The target is Arabidopsis thaliana exosome complex component RRP4 homolog (RRP4).

Target sequence: MVMRKLQLPLSQTQKVRFERAIERLQSLSSSANSDASVIVTDSIPVNHDDAFLKGHGTSEVDGELLATVCGVVERVDKLVYVRTLRARYKPEVGDIVVGRVIEVAQKRWRVELNFNQDGVLMLSSMNMPDGIQRRRTSVDELNMRNIFVEHDVVCAEVRNFQHDGSLQLQARSQKYGKLEKGQLLKVDPYLVKRSKHHFHYVESLGIDLIIGCNGFIWVGEHVEVRDPMAIDDQKDEEMISSSSTGKEQSHIPLETRQTICRIGNAIRVLSNLGFTVTLEVIMETVNLSNSKNIDIHDMLGSEFHVVVAENEAERRRTKRKK

Starting nanobody, numbered sequentially: QVQLVESGGGLVQAGGSLRLSCAASGRNFSWYGMAWFRRAPGKEREFVAAISDSGVFNDYTDSVKGRFTISRDHAKNTVSLQMNSLRPEDTAVYYCAAQAHWLIGIYEYDSWGQGTRVTVSA

Computed backbone of the complex, before any changes:
């Protein structure tokens, strides 16, 4: 059971509430949803009139297809299988990923992605910081650390697989690159669905949210893209001043810091409960914390986990009735 | 509000090692990102190392990379700085600092300790 795994202390009333919410979610999942997590012996809906192929983690018993492992049900053409929980990231070309730089090497960076090997971002696969495309020079190679250093968080795209099985990354668009003034959250990759939109700007809060296909999620202060061809001398002077000093000059309003942390804790709670992490569900969880007057640090407590589980059960019930 | 008390400073010869500790009191220690700063005589306070609230992200000033290691213990509410291969230029008063609502790339700290003196003799 999810709360046992989390080792959260629950009162008797919290146990009853949580168990009721989980039972409701399981009932709704078995009747409605093909992309929910399953546990051993959960029924997997299939159309018995059409041909289907049993895949990994499934078994047919008495005419029902059952899960034999915990995981996420996936359907490819006629094949139905369960992808096991806690699997490492399984890359696909074109995936948007978030990672952390772990090594600055000659002409390349190694990036941690929760894969069985690291990602590799070549200097030649980058936009130049000045936005001008030119041949790489020996000066650019000597200045690798001016672009990324160890522990920097980066956003990139999976370009290809190398012969040794490592991932070749690229960052040739302005939406990729170094991520600053925020948090990196790590959730199991199965909680993230591949979609058209992995980059989100929450305009009302001034927050960027990047949901990496590898389960790494960035929450940070919105960064306006600078156009070096746009002529605004006042903005250019301010930008030059703010960018010239390194680590000691980073500044962010306290309200924005608090907002980022609240969103991060919402993601952590959703991850702990095993819920799919989407912008909609994240923001609903944040709103729930505010309506309940729950302090940011109390969001990780037992009561809020129970409240989120209850709210998600009601959300799915209401959505089904519509 | 967190209160911070440093310990472990002292005199050590060049090439030696020293371990600083910072004890935190107050609720919600796991909420704070922690850092070490230092001030050499006649100089401004400078950043040395930082560790995230979770302990997953670490950062170091270039002059100490590979020699210093920051770590934290949530059960004991402590942050430690292991200093190896010490040099005379590491001589300074070392301060522990805490940041509520920790974020990557933000080096503004809300709470500070009183400092512990480290002297590295040639």
């Amino acid at each position: 059971m999810v709360m046992r795994k989390l080792q959260l202390p629950l009162s008797q009333t919290q146990k009853v509430r949580f168990e009721r919410a989980i039972e409701r979610l399981q009932s709704l999942s078995s009747s409605a949803n093909s992309d929910a997590s399953v546990i051993v012996t959960d029924s997997i809906p299939v159309n018995h009139d059409d041909a289907f192929l049993k895949g990994h983690g499934t078994s047919e018993v008495d005419g029902e297809l059952l899960a034999t492992v915990c995981g996420v049900v996936e359907r490819v053409d006629k094949l139905v299988y369960v992808r096991t929980l806690r699997a490492r990231y399984k890359p696909e070309v074109g995936d948007i990923v978030v990672g952390r730089v772990i090594e600055v090497a000659q002409k390349r960076w190694r990036v941690e992605l929760n894969f069985n090997q690291d990602g590799v971002l070549m200097l030649s696969s980058m936009n130049m910081p000045d936005g001008i495309q030119r041949r790489r020079t020996s000066v650019d190679e000597l200045n690798m650390r001016n672009i990324f250093v160890e522990h920097d968080v980066v956003c990139a795209e999976v370009r290809n697989f190398q012969h040794d099985g490592s991932l070749q990354l690229q960052a040739r668009s302005q939406k990729y690159g170094k991520l600053e003034k925020g948090q990196l959250l790590k959730v199991d990759p199965y909680l993230v669905k591949r979609s058209k939109h992995h980059f989100h700007y929450v305009e009302s809060l001034g927050i960027d949210l990047i949901i990496g296909c590898n389960g790494f999620i960035w929450v940070g202060e919105h960064v306006e893209v600078r156009d070096p061809m746009a002529i605004d001398d006042q903005k250019d002077e301010e930008m030059i001043s703010s960018s010239s000093t390194g680590k000691e000059q980073s500044h962010i309003p306290l309200e924005t810091r608090q907002t980022i942390c609240r969103i991060g804790n919402a993601i952590r709670v959703l991850s702990n409960l095993g819920f799919t992490v989407t912008l909609e569900v994240i923001m609903e969880t944040v709103n729930l914390s505010n309506s309940k007057n729950i302090d940011i640090h109390d969001m990780l407590g037992s009561e809020f986990h129970v409240v989120v589980a209850e709210n998600e059960a009601e959300r799915r019930r209401t959505k089904r009735k519509k | 509000q967190v209160q911070l008390v440093e310990s472990g400073g002292g005199l050590v010869q060049a090439g030696g090692s020293l371990r600083l500790s910072c004890a935190a009191s107050g609720r919600n220690f796991s909420w704070y990102g922690m850092a070490w700063f230092r001030r050499a005589p006649g100089k401004e306070r400078e950043f040395v190392a930082a560790i995230s609230d979770s302990g997953v992200f670490n950062d170091y000033t270039d002059s100490v990379k590979g020699r210093f290691t920051i770590s934290r213990d949530h059960a004991k509410n402590t942050v430690s700085l292991q200093m190896n291969s010490l040099r005379p230029e590491d001589t300074a008063v070392y301060y522990c600092a805490a940041q509520a609502h920790w974020l990557i790339g933000i080096y503004e700290y809300d709470s500070w300790g009183q400092g512990t003196r480290v002297t590295v003799s040639a």

All structures and binding outcomes here are computed predictions, and none has been tested experimentally.

## Round 1: H101Q/W102Q

In the binder's CDR3, H101 rests against target helix residues R257, Q258 and C261, while W102 grazes target Q183 and C261. Is H101Q/W102Q a gain, a loss or neutral for predicted binding?

A large loss, so the starting design remains the parent. No reliable pose emerges. One or both rings may be needed, but the paired mutations cannot show which.

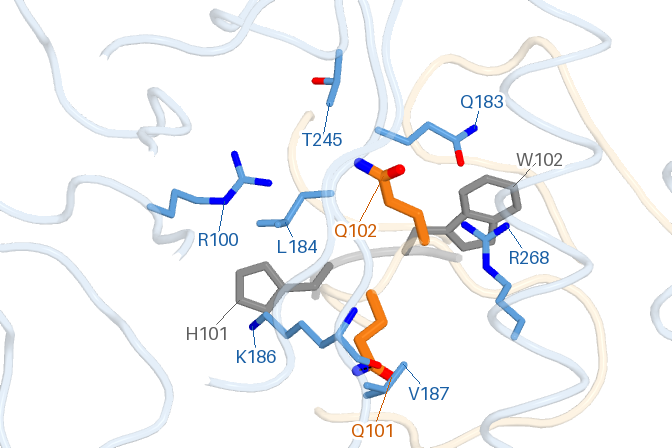
H101Q/W102Q with the parent overlaid on the new pose, old side chains gray, new ones orange, and target residues including R100, Q183 and R268 blue. Only one of the repeated predictions is pictured each time, with dashes for its possible hydrogen bonds; the discussion ignores those that don't recur across predictions.

## Round 2: N58T/H101Y

Binder N58, in CDR2, brushes target H151, and binder H101 lies against target R257, Q258 and C261. Does N58T/H101Y reduce the binder's hold?

No, the predicted hold becomes firmer, and this variant becomes the parent. Y101 keeps those helix contacts, adds target L254 and I296, and hydrogen-bonds to Q258. T58 only skims target R100 and H151. The larger ring probably covers the helix better, though neither mutation is tested alone here.

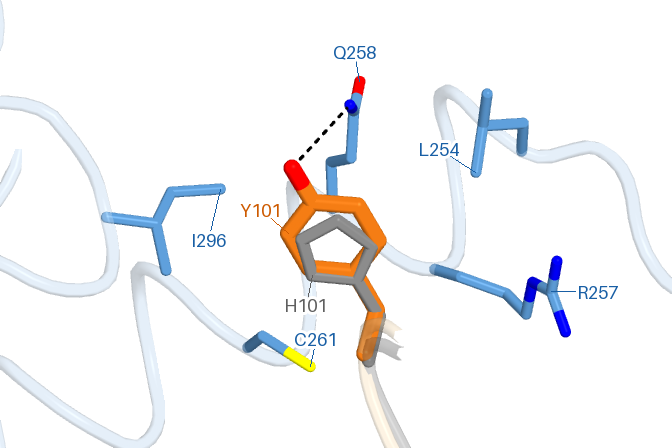
H101Y with target L254, R257, Q258, C261 and I296.

## Round 3: W31K

In the parent's CDR1, W31 leans on target H297. Is it correct to say that W31K outperforms the parent?

Incorrect; it is predicted to underperform and is dropped. K31 contacts target H297, hydrogen-bonds to its backbone and forms a salt bridge with D298. However, CDR3 loses packing against target R257, K181 and H251, which may outweigh the new bonds.

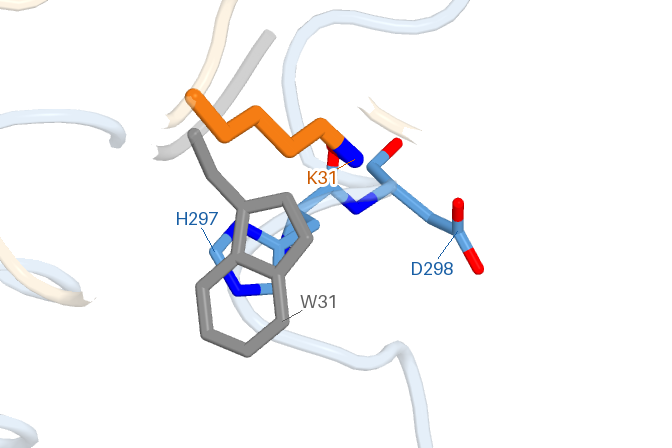
W31K with target H297 and D298.

## Round 4: T58N/G105A

Binder T58 lightly touches target R100 and H151, while G105, in CDR3, just reaches target S250. What's the verdict on T58N/G105A?

Unfavourable, with far weaker predicted binding, so the parent stays. The variant has no dependable pose. Since the starting design tolerates N58, suspicion falls on G105A: the loop may need glycine's small size or backbone freedom.

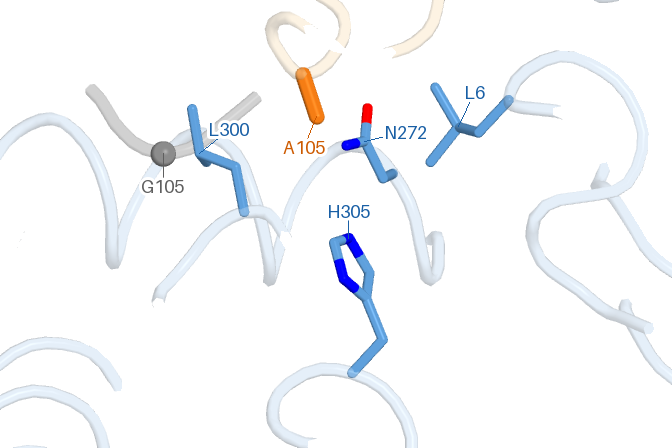
G105A with the parent overlaid on the new pose, near target L6, N272, L300 and H305.

## Round 5: L103I

The binder's CDR3 residue L103 nestles among target G182, Q183, I252, R257 and I260. Does L103I improve complementarity at the interface?

No, predicted binding is about the same, and L103 is retained. I103 keeps target G182, R257 and I260, trading Q183 and I252 for K181. Contacts elsewhere are both gained and lost. This site between strand and helix seems to accept either aliphatic shape.

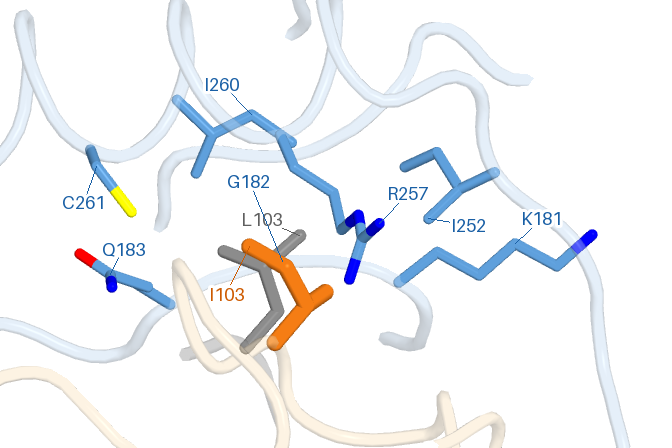
L103I among target residues including K181, G182, R257 and I260.

## Round 6: W31H

Binder W31 still sits against target H297. Would you label W31H a gain, a loss or neutral?

A predicted gain, and it is carried forward. H31 stays against target H297, hydrogen-bonds to its backbone and reaches L300. Binder Y32 also meets H297, while binder Y60 and G105 gain backbone hydrogen bonds to target K247 and S250. Lysine bonds to H297 too, so histidine's advantage may lie in being compact and largely uncharged.

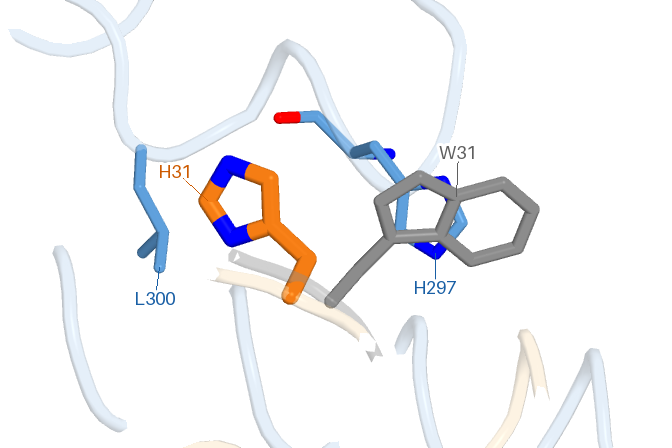
W31H with target H297 and L300.

## Round 7: A100E

Binder A100, in CDR3, hydrogen-bonds through its backbone to target H297. Does A100E loosen the hold on the target?

Yes, the modelled hold is reduced, so alanine stays. E100 touches and hydrogen-bonds to target H297, and salt bridges appear elsewhere, but binder H31 loses target L300 and binder Y32 loses H297. The longer, charged side chain may crowd CDR1.

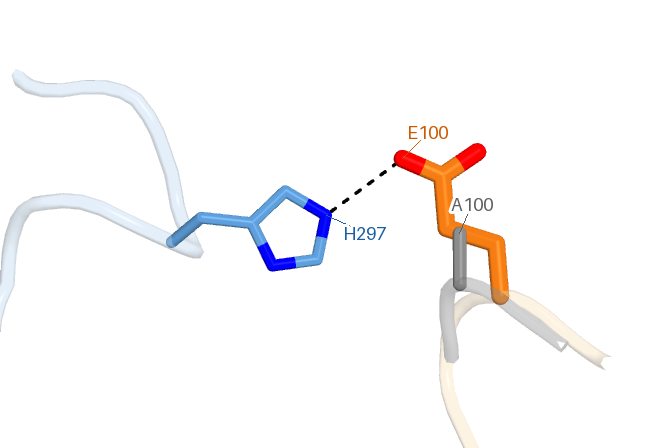
A100E with target H297.

## Round 8: Y101S

Binder Y101 spans target L254, R257, Q258, C261 and I296, hydrogen-bonding to Q258. Is it true that Y101S binds better than the parent?

No; it is predicted to do far worse and is discarded. No trustworthy pose remains. This single mutation suggests that the ring is an anchor, covering a surface that serine is too small to reach across.

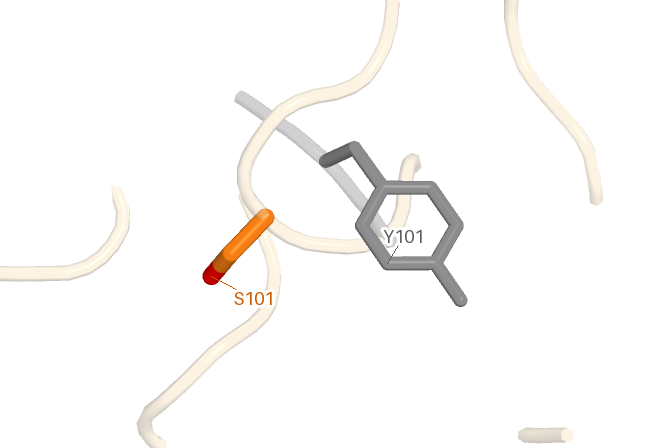
Y101S with the parent overlaid on the new pose and no target residue close enough to draw.

## Round 9: N28Y

In the parent, CDR1 residue N28 has no lasting contact with the target. What's the verdict on N28Y?

Favourable: predicted binding improves, and Y28 joins the parent. It lies against target H297 and D298 and hydrogen-bonds to D298, while binder Y101 also reaches H297. Tyrosine probably bridges a gap that asparagine cannot reliably span.

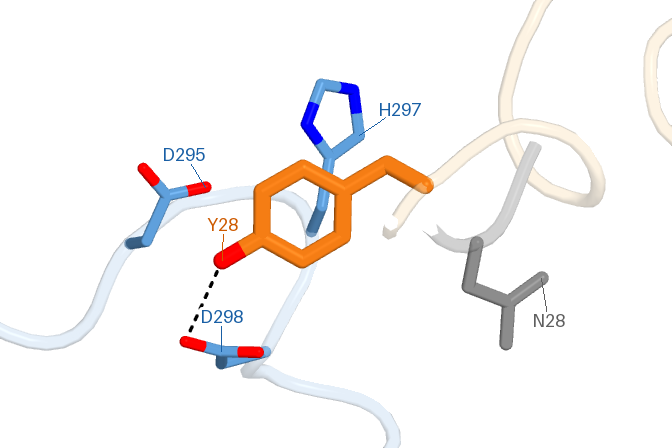
N28Y with target D295, H297 and D298.

## Round 10: F57S/G105Y

Binder F57, in CDR2, rests on target R100, and binder G105 grazes target K181. Does F57S/G105Y improve the fit at the interface?

No, predicted binding worsens greatly, and neither mutation is kept. S57 hydrogen-bonds to target R100, while Y105 bonds to target D152 and contacts K178 and E180. The binder's framework picks up contacts as those of Y28, H31 and E108 erode. A bulky residue at 105 may shift the whole binder, although losing the F57 ring could also contribute.

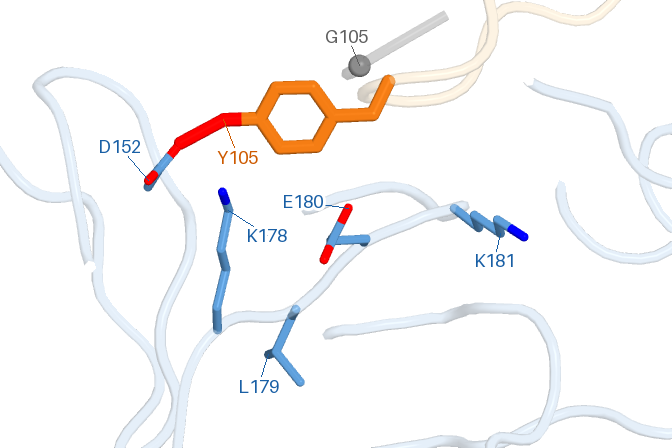
G105Y with target D152, K178, L179, E180 and K181.

## Round 11: L103Y/E108Y

Binder L103 sits among target G182, Q183, R257 and I260. Further along CDR3, E108 touches and hydrogen-bonds to target H251. Does L103Y/E108Y count as a gain, a loss or neutral?

A large predicted loss, leaving the parent in place. The variant cannot be positioned with confidence. Tyrosine may overfill leucine's site or disrupt glutamate's hydrogen bond, and these effects cannot be separated.

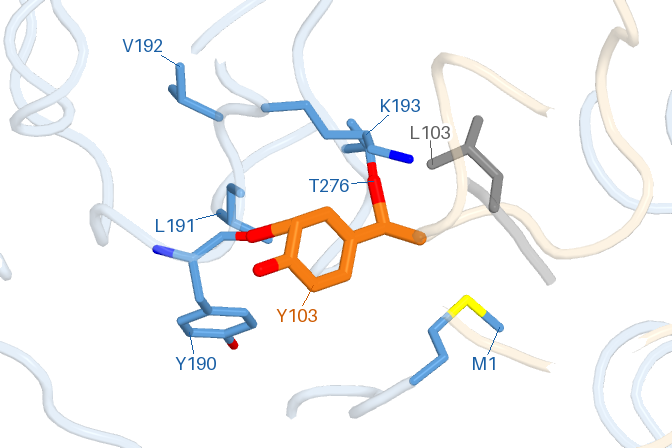
L103Y with the parent overlaid on the new pose, near target residues including Y190, L191 and K193.

## Round 12: V56E/F57Y

In the binder's CDR2, V56 makes no consistent target contact, and F57 leans on target R100. Does V56E/F57Y weaken the binder's grip?

No, the predicted grip becomes slightly firmer, and both mutations are kept. Y57 still rests on target R100, and E56 finds no stable partner, so the contacts do not explain this small gain.

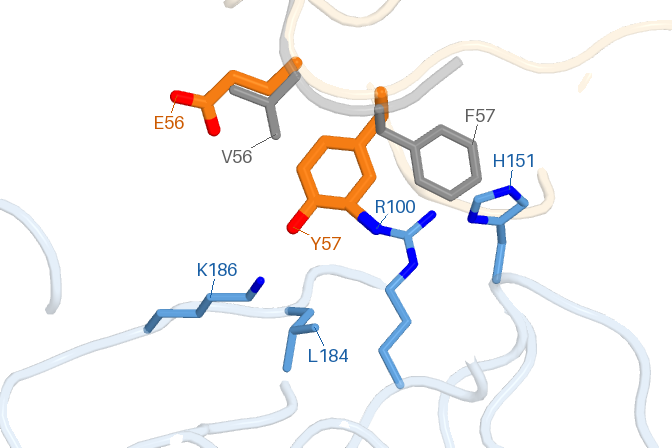
V56E/F57Y with target R100, H151, L184 and K186.

## Round 13: Y32S/Y101S

Binder Y32, in CDR1, brushes target H297. Binder Y101 covers target L254, R257, Q258, C261, I296 and H297, hydrogen-bonding to Q258. Is it correct that Y32S/Y101S outperforms the parent?

Incorrect; predicted binding is far poorer, and the parent stands. No convincing pose is found. Y101S alone has the same effect, so this result says little about Y32.

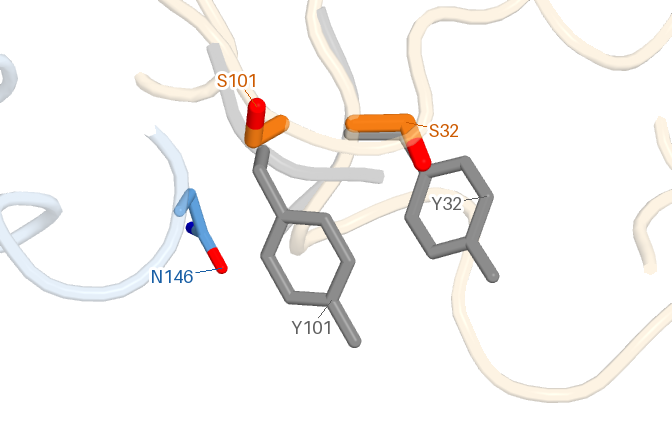
Y32S/Y101S with the parent overlaid on the new pose, near target N146.

## Round 14: Y101L/I104K

Binder Y101 covers that same helical patch, while I104, also in CDR3, pairs backbone to backbone with target G182. What's the verdict on Y101L/I104K?

Probably unfavourable, with weaker binding expected, so it is set aside. L101 keeps much of the packing but loses target L254, H297 and the Q258 hydrogen bond. K104 pairs with the backbone of target K181 and G182, touches V153 and forms a salt bridge with D152. Binder H31 and E108 lose hydrogen bonds. Leucine may only partly replace the ring, but either mutation could be responsible.

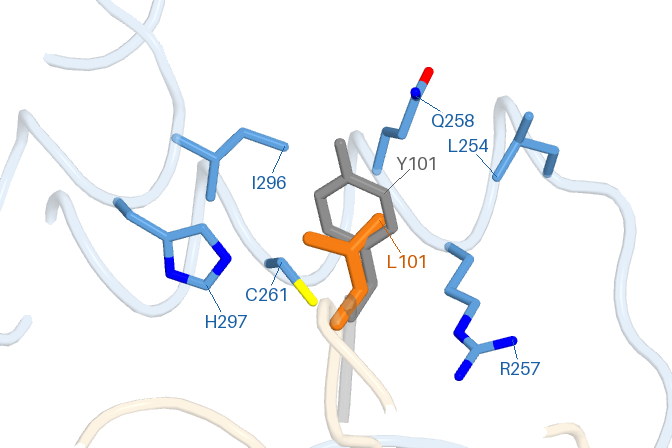
Y101L with target L254, R257, Q258, C261, I296 and H297.

## Round 15: H31Q

Binder H31 lies against target H297 and hydrogen-bonds to its backbone. Does H31Q improve complementarity with the target?

Yes, predicted binding improves, and the mutation is kept. Q31 preserves those interactions, contacts target L300 and hydrogen-bonds to N265. Given the results with tryptophan, lysine and histidine, this site appears to prefer a medium-sized, neutral, polar side chain.

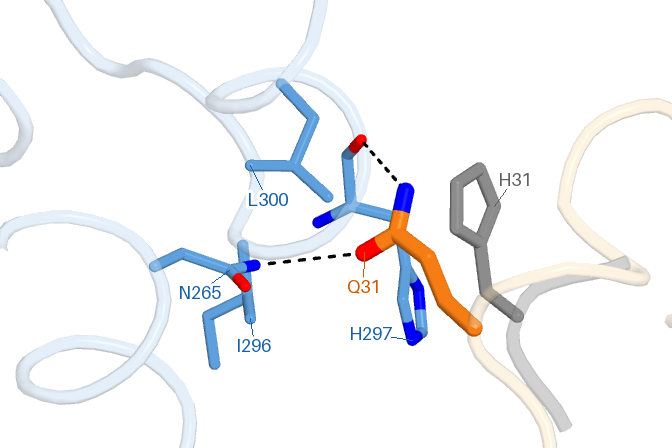
H31Q with target N265, I296, H297 and L300.

## What RRP4 wants from a binder

The best design comes from round 15. It carries N28Y/W31Q/V56E/F57Y/N58T/H101Y and is predicted to bind far better than the start, with a confidently modelled interface.

Final sequence: QVQLVESGGGLVQAGGSLRLSCAASGRYFSQYGMAWFRRAPGKEREFVAAISDSGEYTDYTDSVKGRFTISRDHAKNTVSLQMNSLRPEDTAVYYCAAQAYWLIGIYEYDSWGQGTRVTVSA

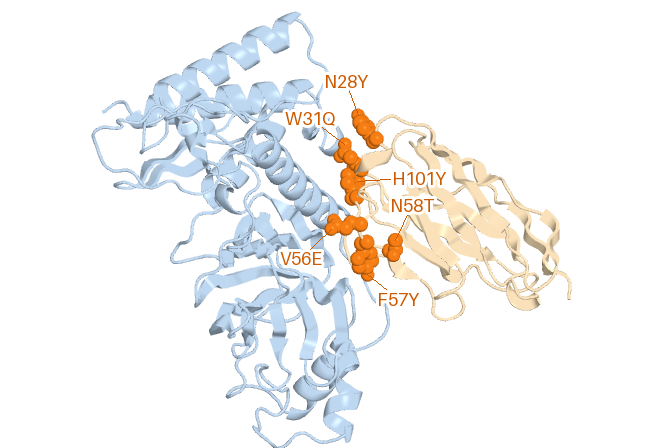
The whole final complex, with the target pale blue, the binder pale orange and side chains that differ from the start as orange spheres.

In the binder's CDR3, the predictions favor tyrosine at 101 against the target helix spanning L254 to C261, and leucine or isoleucine at 103. Beside them, the backbone of binder I104 pairs with target K181 and G182, and binder E108 engages target H251 and R257.

In CDR1, they favor tyrosine at 28 and glutamine at 31, both gathered around target H297. In the final CDR2 model, acidic D53, E56 and D59 meet target R268, K186 and K247 respectively, though none is tested alone.

The predictions argue against serine at binder position 101, lysine at 31 and glutamate at 100. Enlarging G105, or placing tyrosines at 103 and 108, also looks risky, although that evidence comes only from paired mutations.